# Shaping a minibinder against a DUF2336 protein

The target is a DUF2336 domain-containing protein from Alphaproteobacteria, possibly a single domain of it. Its binding site is mostly helical, mixing hydrophobic and charged side chains.

Target sequence: MLLGDLIARFDDEAVASETLLRLGDLRLVAAMRAGAEETGLTLGAYARVIIRHYADTAPDDEWTQLMGLLSRAEDPGAACLMRAFAYTLAEEPKEAR

Starting 87-residue minibinder: SKVEKIKKTIKENLEQARQVNLNFAEMKPEETKKKILKLVKEVYGELEEEVEEEFKKISTEEEAREALKRLRFIRLLVIIAISMLFN

Predicted starting complex, target first:
Amino acid sequence: MLLGDLIARFDDEAVASETLLRLGDLRLVAAMRAGAEETGLTLGAYARVIIRHYADTAPDDEWTQLMGLLSRAEDPGAACLMRAFAYTLAEEPKEAR
Amino acid sequence: SKVEKIKKTIKENLEQARQVNLNFAEMKPEETKKKILKLVKEVYGELEEEVEEEFKKISTEEEAREALKRLRFIRLLVIIAISMLFN
């Protein structure tokens, strides 16, 4: 019940945009917006797709690095999104490395 | 067994995610911290119940691996959503 409500906030375009801008990486934000536009998704929906792909394909050493990063982060949500997007962009093509 | 190892990994991963959100709460002013702690208790309590129900249905290694993938996805969403709510 409560879990579903939290996941629904993920699709909020304004919140997703503000989160990404706090990262201060304008190239990454621009790449994410371009990806969302290309796929016909809102920025929030696109972020969910990227998180799903990351969760499905990331190897164990990536997860270890991610969790270390998140344990130190002042904003673990922003850090997670940034890491997942960077991972996906570096992966091209989409196959796991 | 492989199934039991994967179930153990699922439980460990869930606790790691909880700890990320707890660390986040510790960085906030006391009033906000209390709100985050209450939310963490409720959300992770619901998630733990869902995981235990799912464990009752798992009988093969493939089923366990699929549960692990779903938990990995859901825990990232929870971490992000809580952070976004109290940023």

All structures and binding effects here are computed estimates, untested by experiment. Each step mutates the best design so far, and mutations carry forward only where stated. Spelled-out residues belong to the binder, and three-letter residues to the target unless marked otherwise.

## The helices facing the target

Step 1. Glutamine 16 touches the target's Met67, and leucine 85 its Arg9. What follows from mutating glutamine 16 to methionine and leucine 85 to tyrosine?

Result: The variant is predicted to bind worse. Both positions keep their partners, so the contacts offer no explanation.

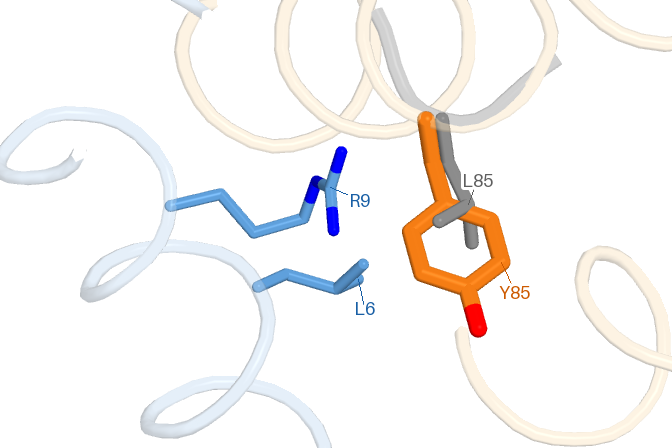
Leucine 85 to tyrosine beside Leu6 and Arg9, with the old side chain gray, the new orange and target residues blue. The close-ups each come from a single predicted structure, whose polar contacts are dashed; a bond that most other predictions lack is treated as absent in the text.

Step 2. Glutamate 46 hydrogen-bonds to the backbone of Met1, Leu2 and Leu3, while alanine 81 touches Leu6. How do glutamate 46 to leucine and alanine 81 to glutamate fare?

Result: This design is predicted to bind more weakly. Glutamate 81 forms a salt bridge with Arg9, but leucine 46 disengages. The lost hydrogen bonds may outweigh the gain.

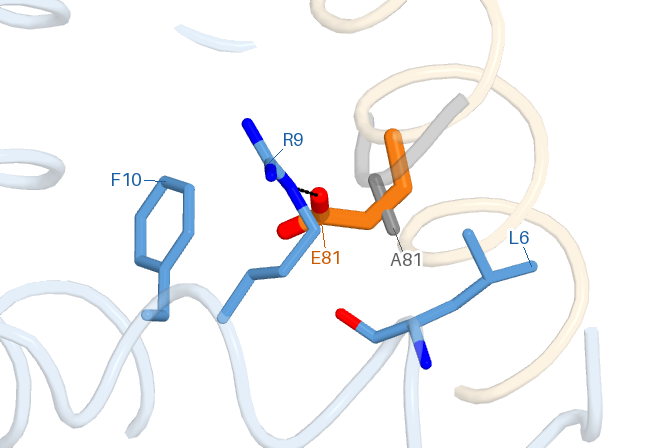
Alanine 81 to glutamate, near Leu6, Arg9 and Phe10.

Step 3. What about valine 43 to aspartate, isoleucine 79 to threonine and leucine 85 to glutamate, where the originals touch Leu2 and Leu6, Pro76, and Arg9, respectively?

Result: It is predicted to bind worse. Glutamate 85 pairs with Arg9 and threonine 79 adds Cys80, but aspartate 43 loses contact, probably because charge suits those leucines poorly.

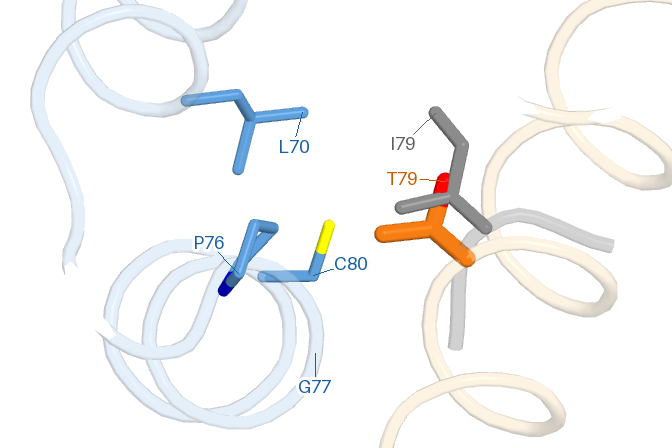
Isoleucine 79 to threonine, near Leu70, Pro76 and Cys80.

Step 4. Glutamate 42 touches Leu2, arginine 72 pairs with Asp60 beside Trp63, and phenylalanine 73 covers Arg48, Ile51 and Arg52. What comes of glutamate 42 to valine, arginine 72 to valine and phenylalanine 73 to glutamate?

Result: The variant is predicted to bind far worse and cannot be placed reliably. Removing both a salt bridge and aromatic packing may be responsible.

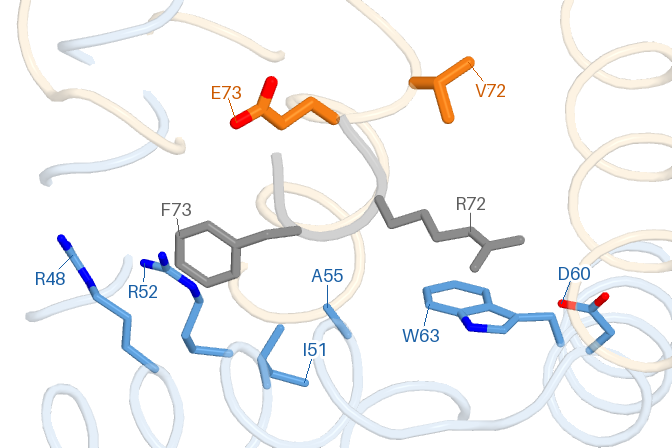
Phenylalanine 73 to glutamate and arginine 72 to valine, overlaid on the earlier pose near Ile51 and Asp60.

Step 5. Valine 20 meets Leu70 and Pro76, while isoleucine 80 nestles among Phe10, Ile51, Gly77, Cys80 and Leu81. How do valine 20 to phenylalanine and isoleucine 80 to glutamine fare?

Result: The design is predicted to bind much more weakly, with an uncertain position. A polar amide in a greasy pocket is a plausible cause, as is crowding at position 20.

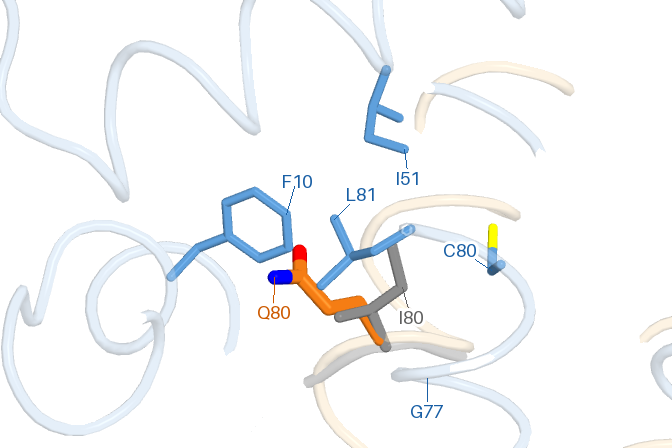
Isoleucine 80 to glutamine, overlaid on the earlier pose near Phe10, Ile51 and Leu81.

Step 6. What about glutamate 46 to leucine, arginine 72 to valine and alanine 81 to isoleucine, which replace partners of the target's N-terminus, Asp60 and Leu6?

Result: It is predicted to bind far worse. No dependable arrangement emerges, perhaps because polar anchors disappear together.

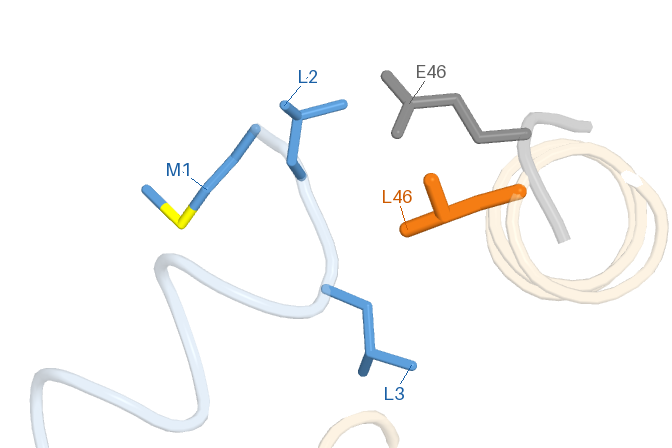
Glutamate 46 to leucine, near Met1, Leu2 and Leu3.

## The target's N-terminus and neighboring helices

Step 7. Asparagine 23 grazes Ser71, and leucine 39 rests on Leu2. What follows from asparagine 23 to glutamate and leucine 39 to glutamate?

Result: The variant is predicted to bind better, and both mutations carry forward. Glutamate 39 hydrogen-bonds to the Met1 backbone, and glutamate 23 brushes the target's Arg72. Either acid may benefit from nearby positive charge.

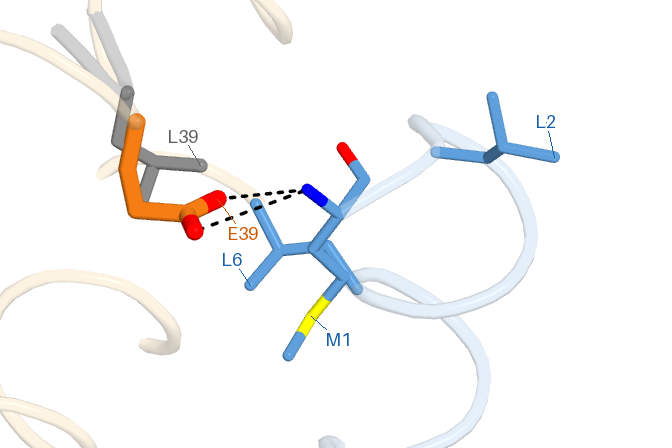
Leucine 39 to glutamate, near Met1, Leu2 and Leu6.

Step 8. Glutamate 46 now hydrogen-bonds to the Leu3 backbone. What does mutating glutamate 46 to tryptophan do?

Result: This design is predicted to bind much more weakly. Tryptophan finds no lasting contact, suggesting that bulk cannot replace the hydrogen bond.

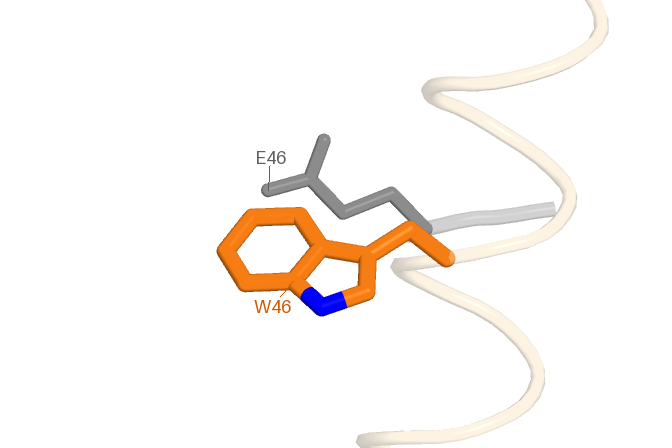
Glutamate 46 to tryptophan, with the old binder overlaid on the new pose.

Step 9. Valine 20 touches Leu70 and Pro76, and phenylalanine 73 spans Arg48, Ile51, Arg52 and Ala55. How do valine 20 to asparagine and phenylalanine 73 to valine fare?

Result: The variant is predicted to bind far worse. Asparagine only skims the surface, and valine 73 misses Arg48 and Ile51. Thinner packing at either position could explain it.

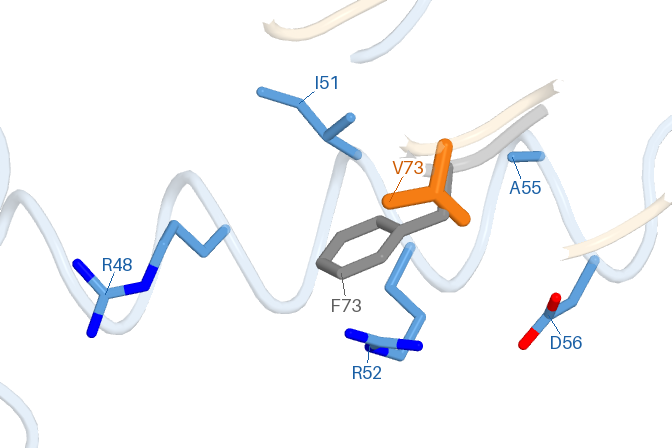
Phenylalanine 73 to valine, near Arg48, Ile51, Arg52 and Ala55.

Step 10. Glutamate 39 bonds to Met1, valine 40 lacks a steady partner, and isoleucine 74 grazes Ile7. What about glutamate 39 to leucine, valine 40 to isoleucine and isoleucine 74 to lysine?

Result: It is predicted to bind much more weakly. None of the replacements holds a contact, and losing the Met1 hydrogen bond probably contributes.

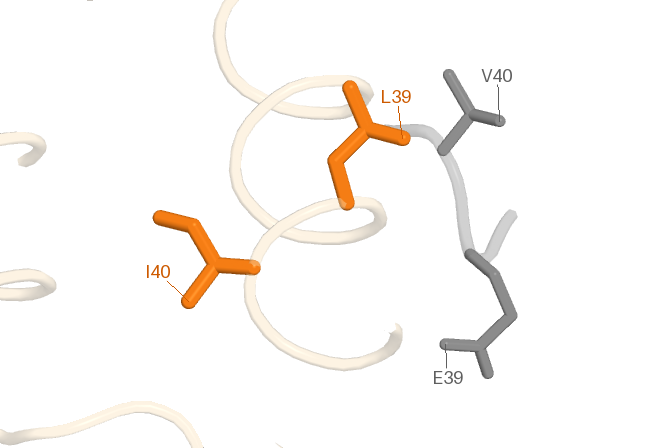
Glutamate 39 to leucine and valine 40 to isoleucine, with the old binder overlaid on the new pose.

## Around the target's Trp63

Step 11. Leucine 76 sits among Ile51, Tyr54, Trp63 and Cys80. What comes of leucine 76 to phenylalanine?

Result: The design is predicted to bind far worse. The ring reaches Leu66 and Ala84 but leaves Trp63, suggesting a pocket that is selective about shape.

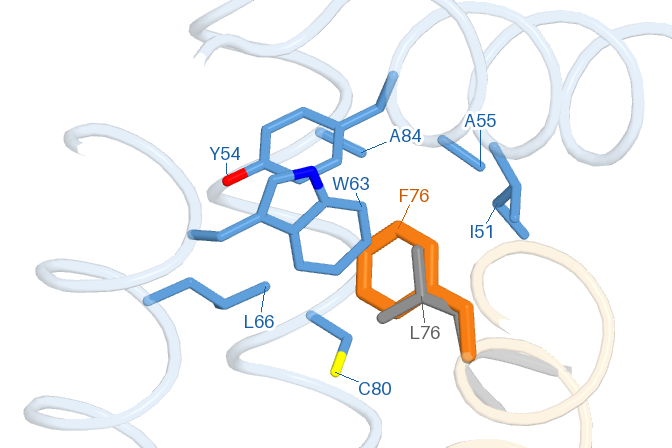
Leucine 76 to phenylalanine, near Ile51, Tyr54, Trp63 and Leu66.

Step 12. Arginine 72 pairs with Asp60, leucine 76 fills that pocket, and leucine 85 brushes Met1, Leu6 and Arg9. How do arginine 72 to asparagine, leucine 76 to proline and leucine 85 to isoleucine fare?

Result: This variant is predicted to bind far worse, without a reliable placement. Proline probably disrupts the binder's third helix, and asparagine cannot form the salt bridge.

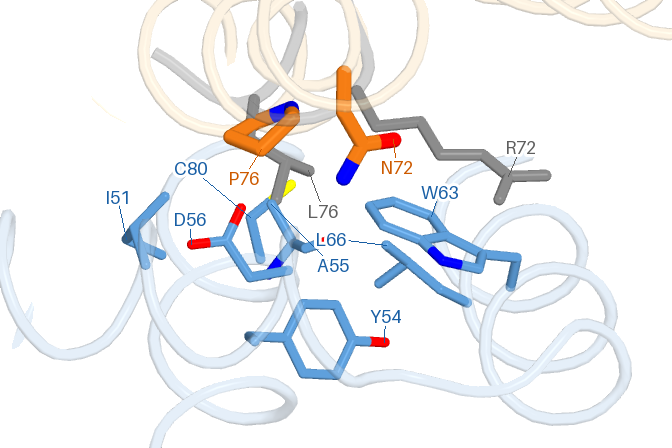
Leucine 76 to proline and arginine 72 to asparagine, overlaid on the earlier pose near Tyr54 and Trp63.

Step 13. What follows from arginine 72 to aspartate and phenylalanine 73 to leucine, which replace the partners of Asp60 and the Ile51 patch?

Result: The design is predicted to bind much more weakly, and its position is unresolved. Aspartate may repel Asp60, while leucine offers less packing surface.

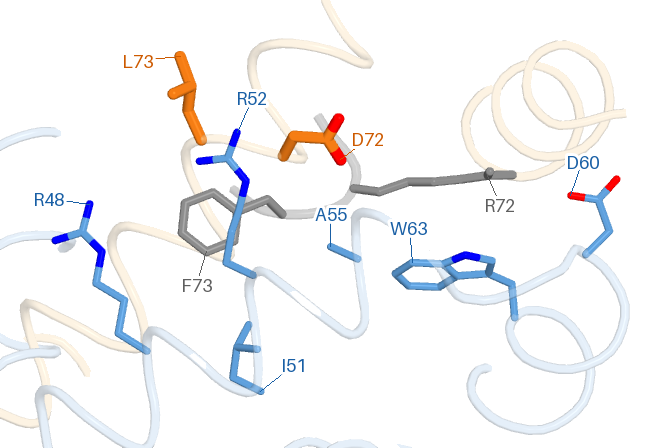
Phenylalanine 73 to leucine and arginine 72 to aspartate, overlaid on the earlier pose near Ile51 and Asp60.

Step 14. Arginine 75 lies against Trp63. What does mutating arginine 75 to leucine do?

Result: The variant is predicted to bind more tightly and becomes the best design so far. Leucine keeps the Trp63 contact, and the binder's Asn13 and Gln16 now engage that ring too. An uncharged, hydrophobic neighbor probably suits it better.

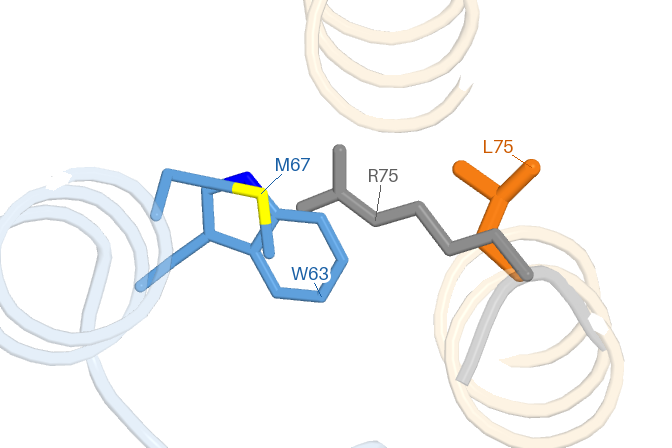
Arginine 75 to leucine, near Trp63 and Met67.

## The target's Phe10 patch and the rim

Step 15. Leucine 77 touches Ile7 and Phe10, and alanine 81 touches Leu6. What about leucine 77 to methionine and alanine 81 to isoleucine?

Result: It is predicted to bind about as well, and neither mutation is kept. Methionine adds Arg48 and Ile51, and isoleucine adds Ile7, so extra contacts need not help.

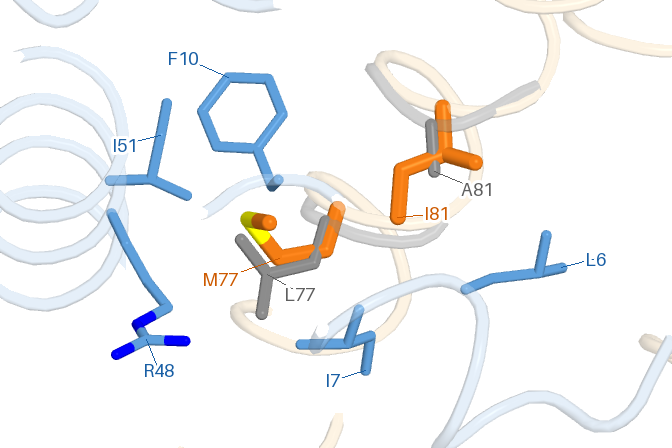
Leucine 77 to methionine and alanine 81 to isoleucine, near Leu6, Ile7 and Phe10.

Step 16. Glycine 45 has no steady partner, glutamate 50 grazes Leu3, and methionine 84 meets Phe10 and Thr19. How do glycine 45 to glutamate, glutamate 50 to leucine and methionine 84 to alanine fare?

Result: The design is predicted to bind better, and all three mutations carry forward. Alanine 84 meets Thr19 and Leu23, the binder's Asn87 hydrogen-bonds to the Arg22 backbone, and positions 45 and 50 gain no contacts. Alanine may allow a closer approach, or replacing glycine may steady the second helix.

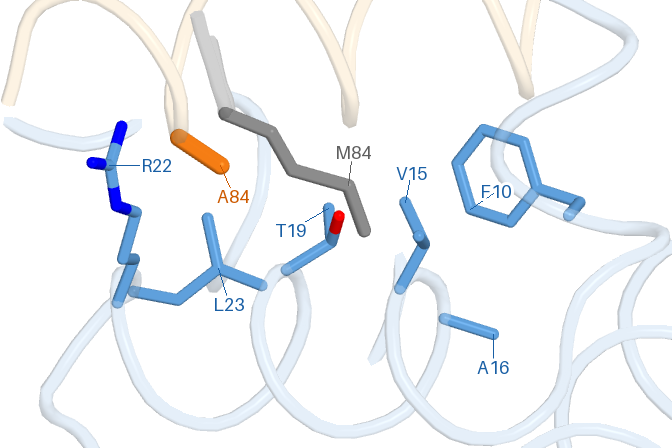
Methionine 84 to alanine, near Phe10, Thr19 and Leu23.

Step 17. Methionine 27 covers the target's Arg72 to Glu74 loop, valine 78 grazes Leu3, and asparagine 87 bonds to the Arg22 and Leu23 backbone. What comes of methionine 27 to glutamine, valine 78 to leucine and asparagine 87 to tyrosine?

Result: This variant is predicted to bind worse. Glutamine bonds to Ala73, leucine meets Leu3, and tyrosine rests on Arg22 and Asp75. These gains may not repay the lost loop packing and asparagine's hydrogen bonds.

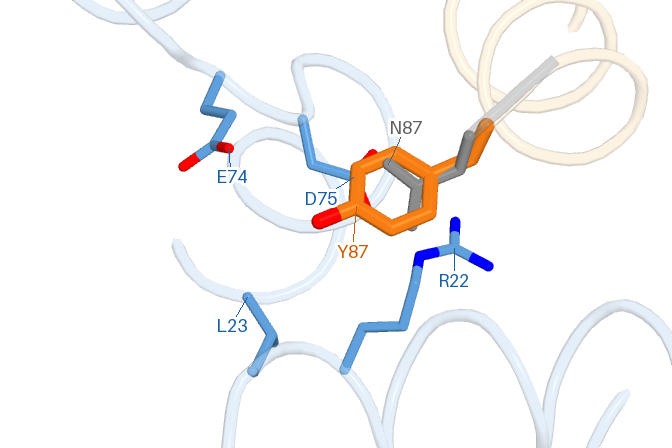
Asparagine 87 to tyrosine, near Arg22, Leu23 and Asp75.

Step 18. Leucine 77 now touches Phe10 and Ile51. What does mutating leucine 77 to phenylalanine do?

Result: The design is predicted to bind more weakly. The ring trades Ile51 for Ile7, perhaps fitting less readily than flexible leucine or methionine.

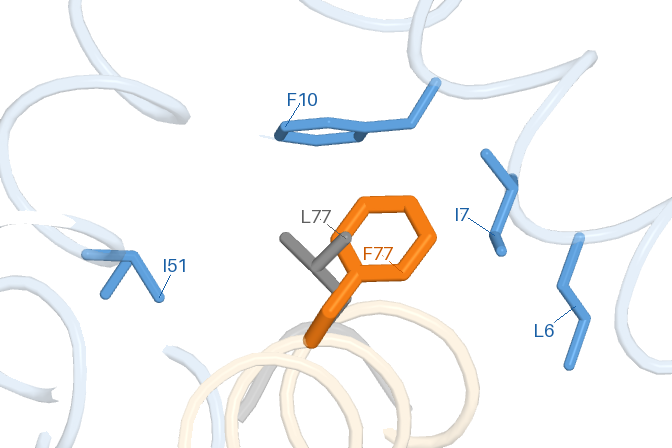
Leucine 77 to phenylalanine, near Ile7, Phe10 and Ile51.

Step 19. Glutamine 16 hydrogen-bonds to Trp63, and glutamate 46 to the Leu3 backbone. What about glutamine 16 to aspartate and glutamate 46 to methionine?

Result: It is predicted to bind worse. Aspartate preserves the Trp63 bond, whereas methionine touches Leu3 without a hydrogen bond, which seems the likelier cost.

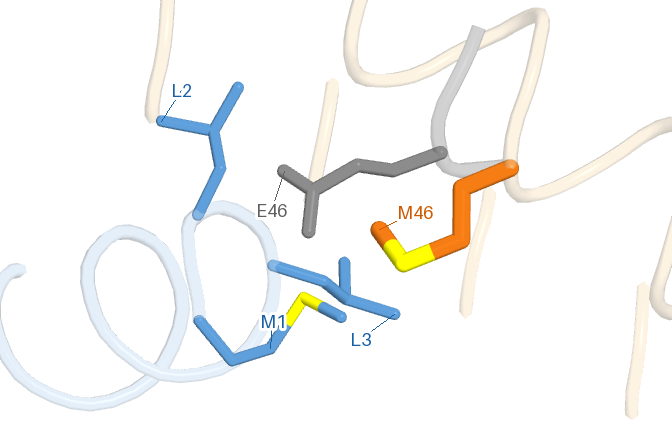
Glutamate 46 to methionine, near Met1, Leu2 and Leu3.

## The whole interface

The overall best design combines steps 7, 14 and 16. It is predicted to bind far better than the start, with a confidently modeled interface.

Final sequence: SKVEKIKKTIKENLEQARQVNLEFAEMKPEETKKKILKEVKEVYEELEELVEEEFKKISTEEEAREALKRLRFILLLVIIAISALFN

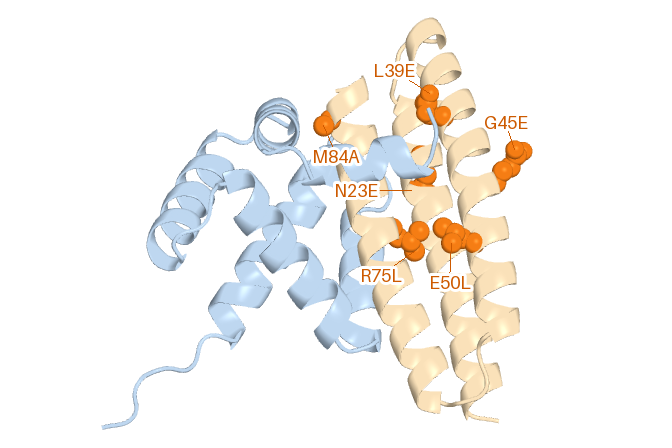
The final complex, with the target pale blue, the binder pale orange and changed side chains as orange spheres.

The predictions favor a hydrophobic core on the binder's third helix: an aromatic ring at 73, leucine at 75 and 76, a flexible nonpolar chain at 77 and isoleucine at 80. Valine 20 and methionine 27 extend the packing from the first helix.

Around that core, they favor arginine 72 opposite Asp60, and glutamate 39, glutamate 46 and asparagine 87 bonding to the target's backbone. Glutamates 23, 39 and 45, leucine 50 and alanine 84 arrive in groups, so their individual value is uncertain.

The predictions argue against aromatic rings at binder positions 76 and 77 and, mostly from combined mutations, against polar residues or proline in the core and hydrophobic replacements for the polar anchors.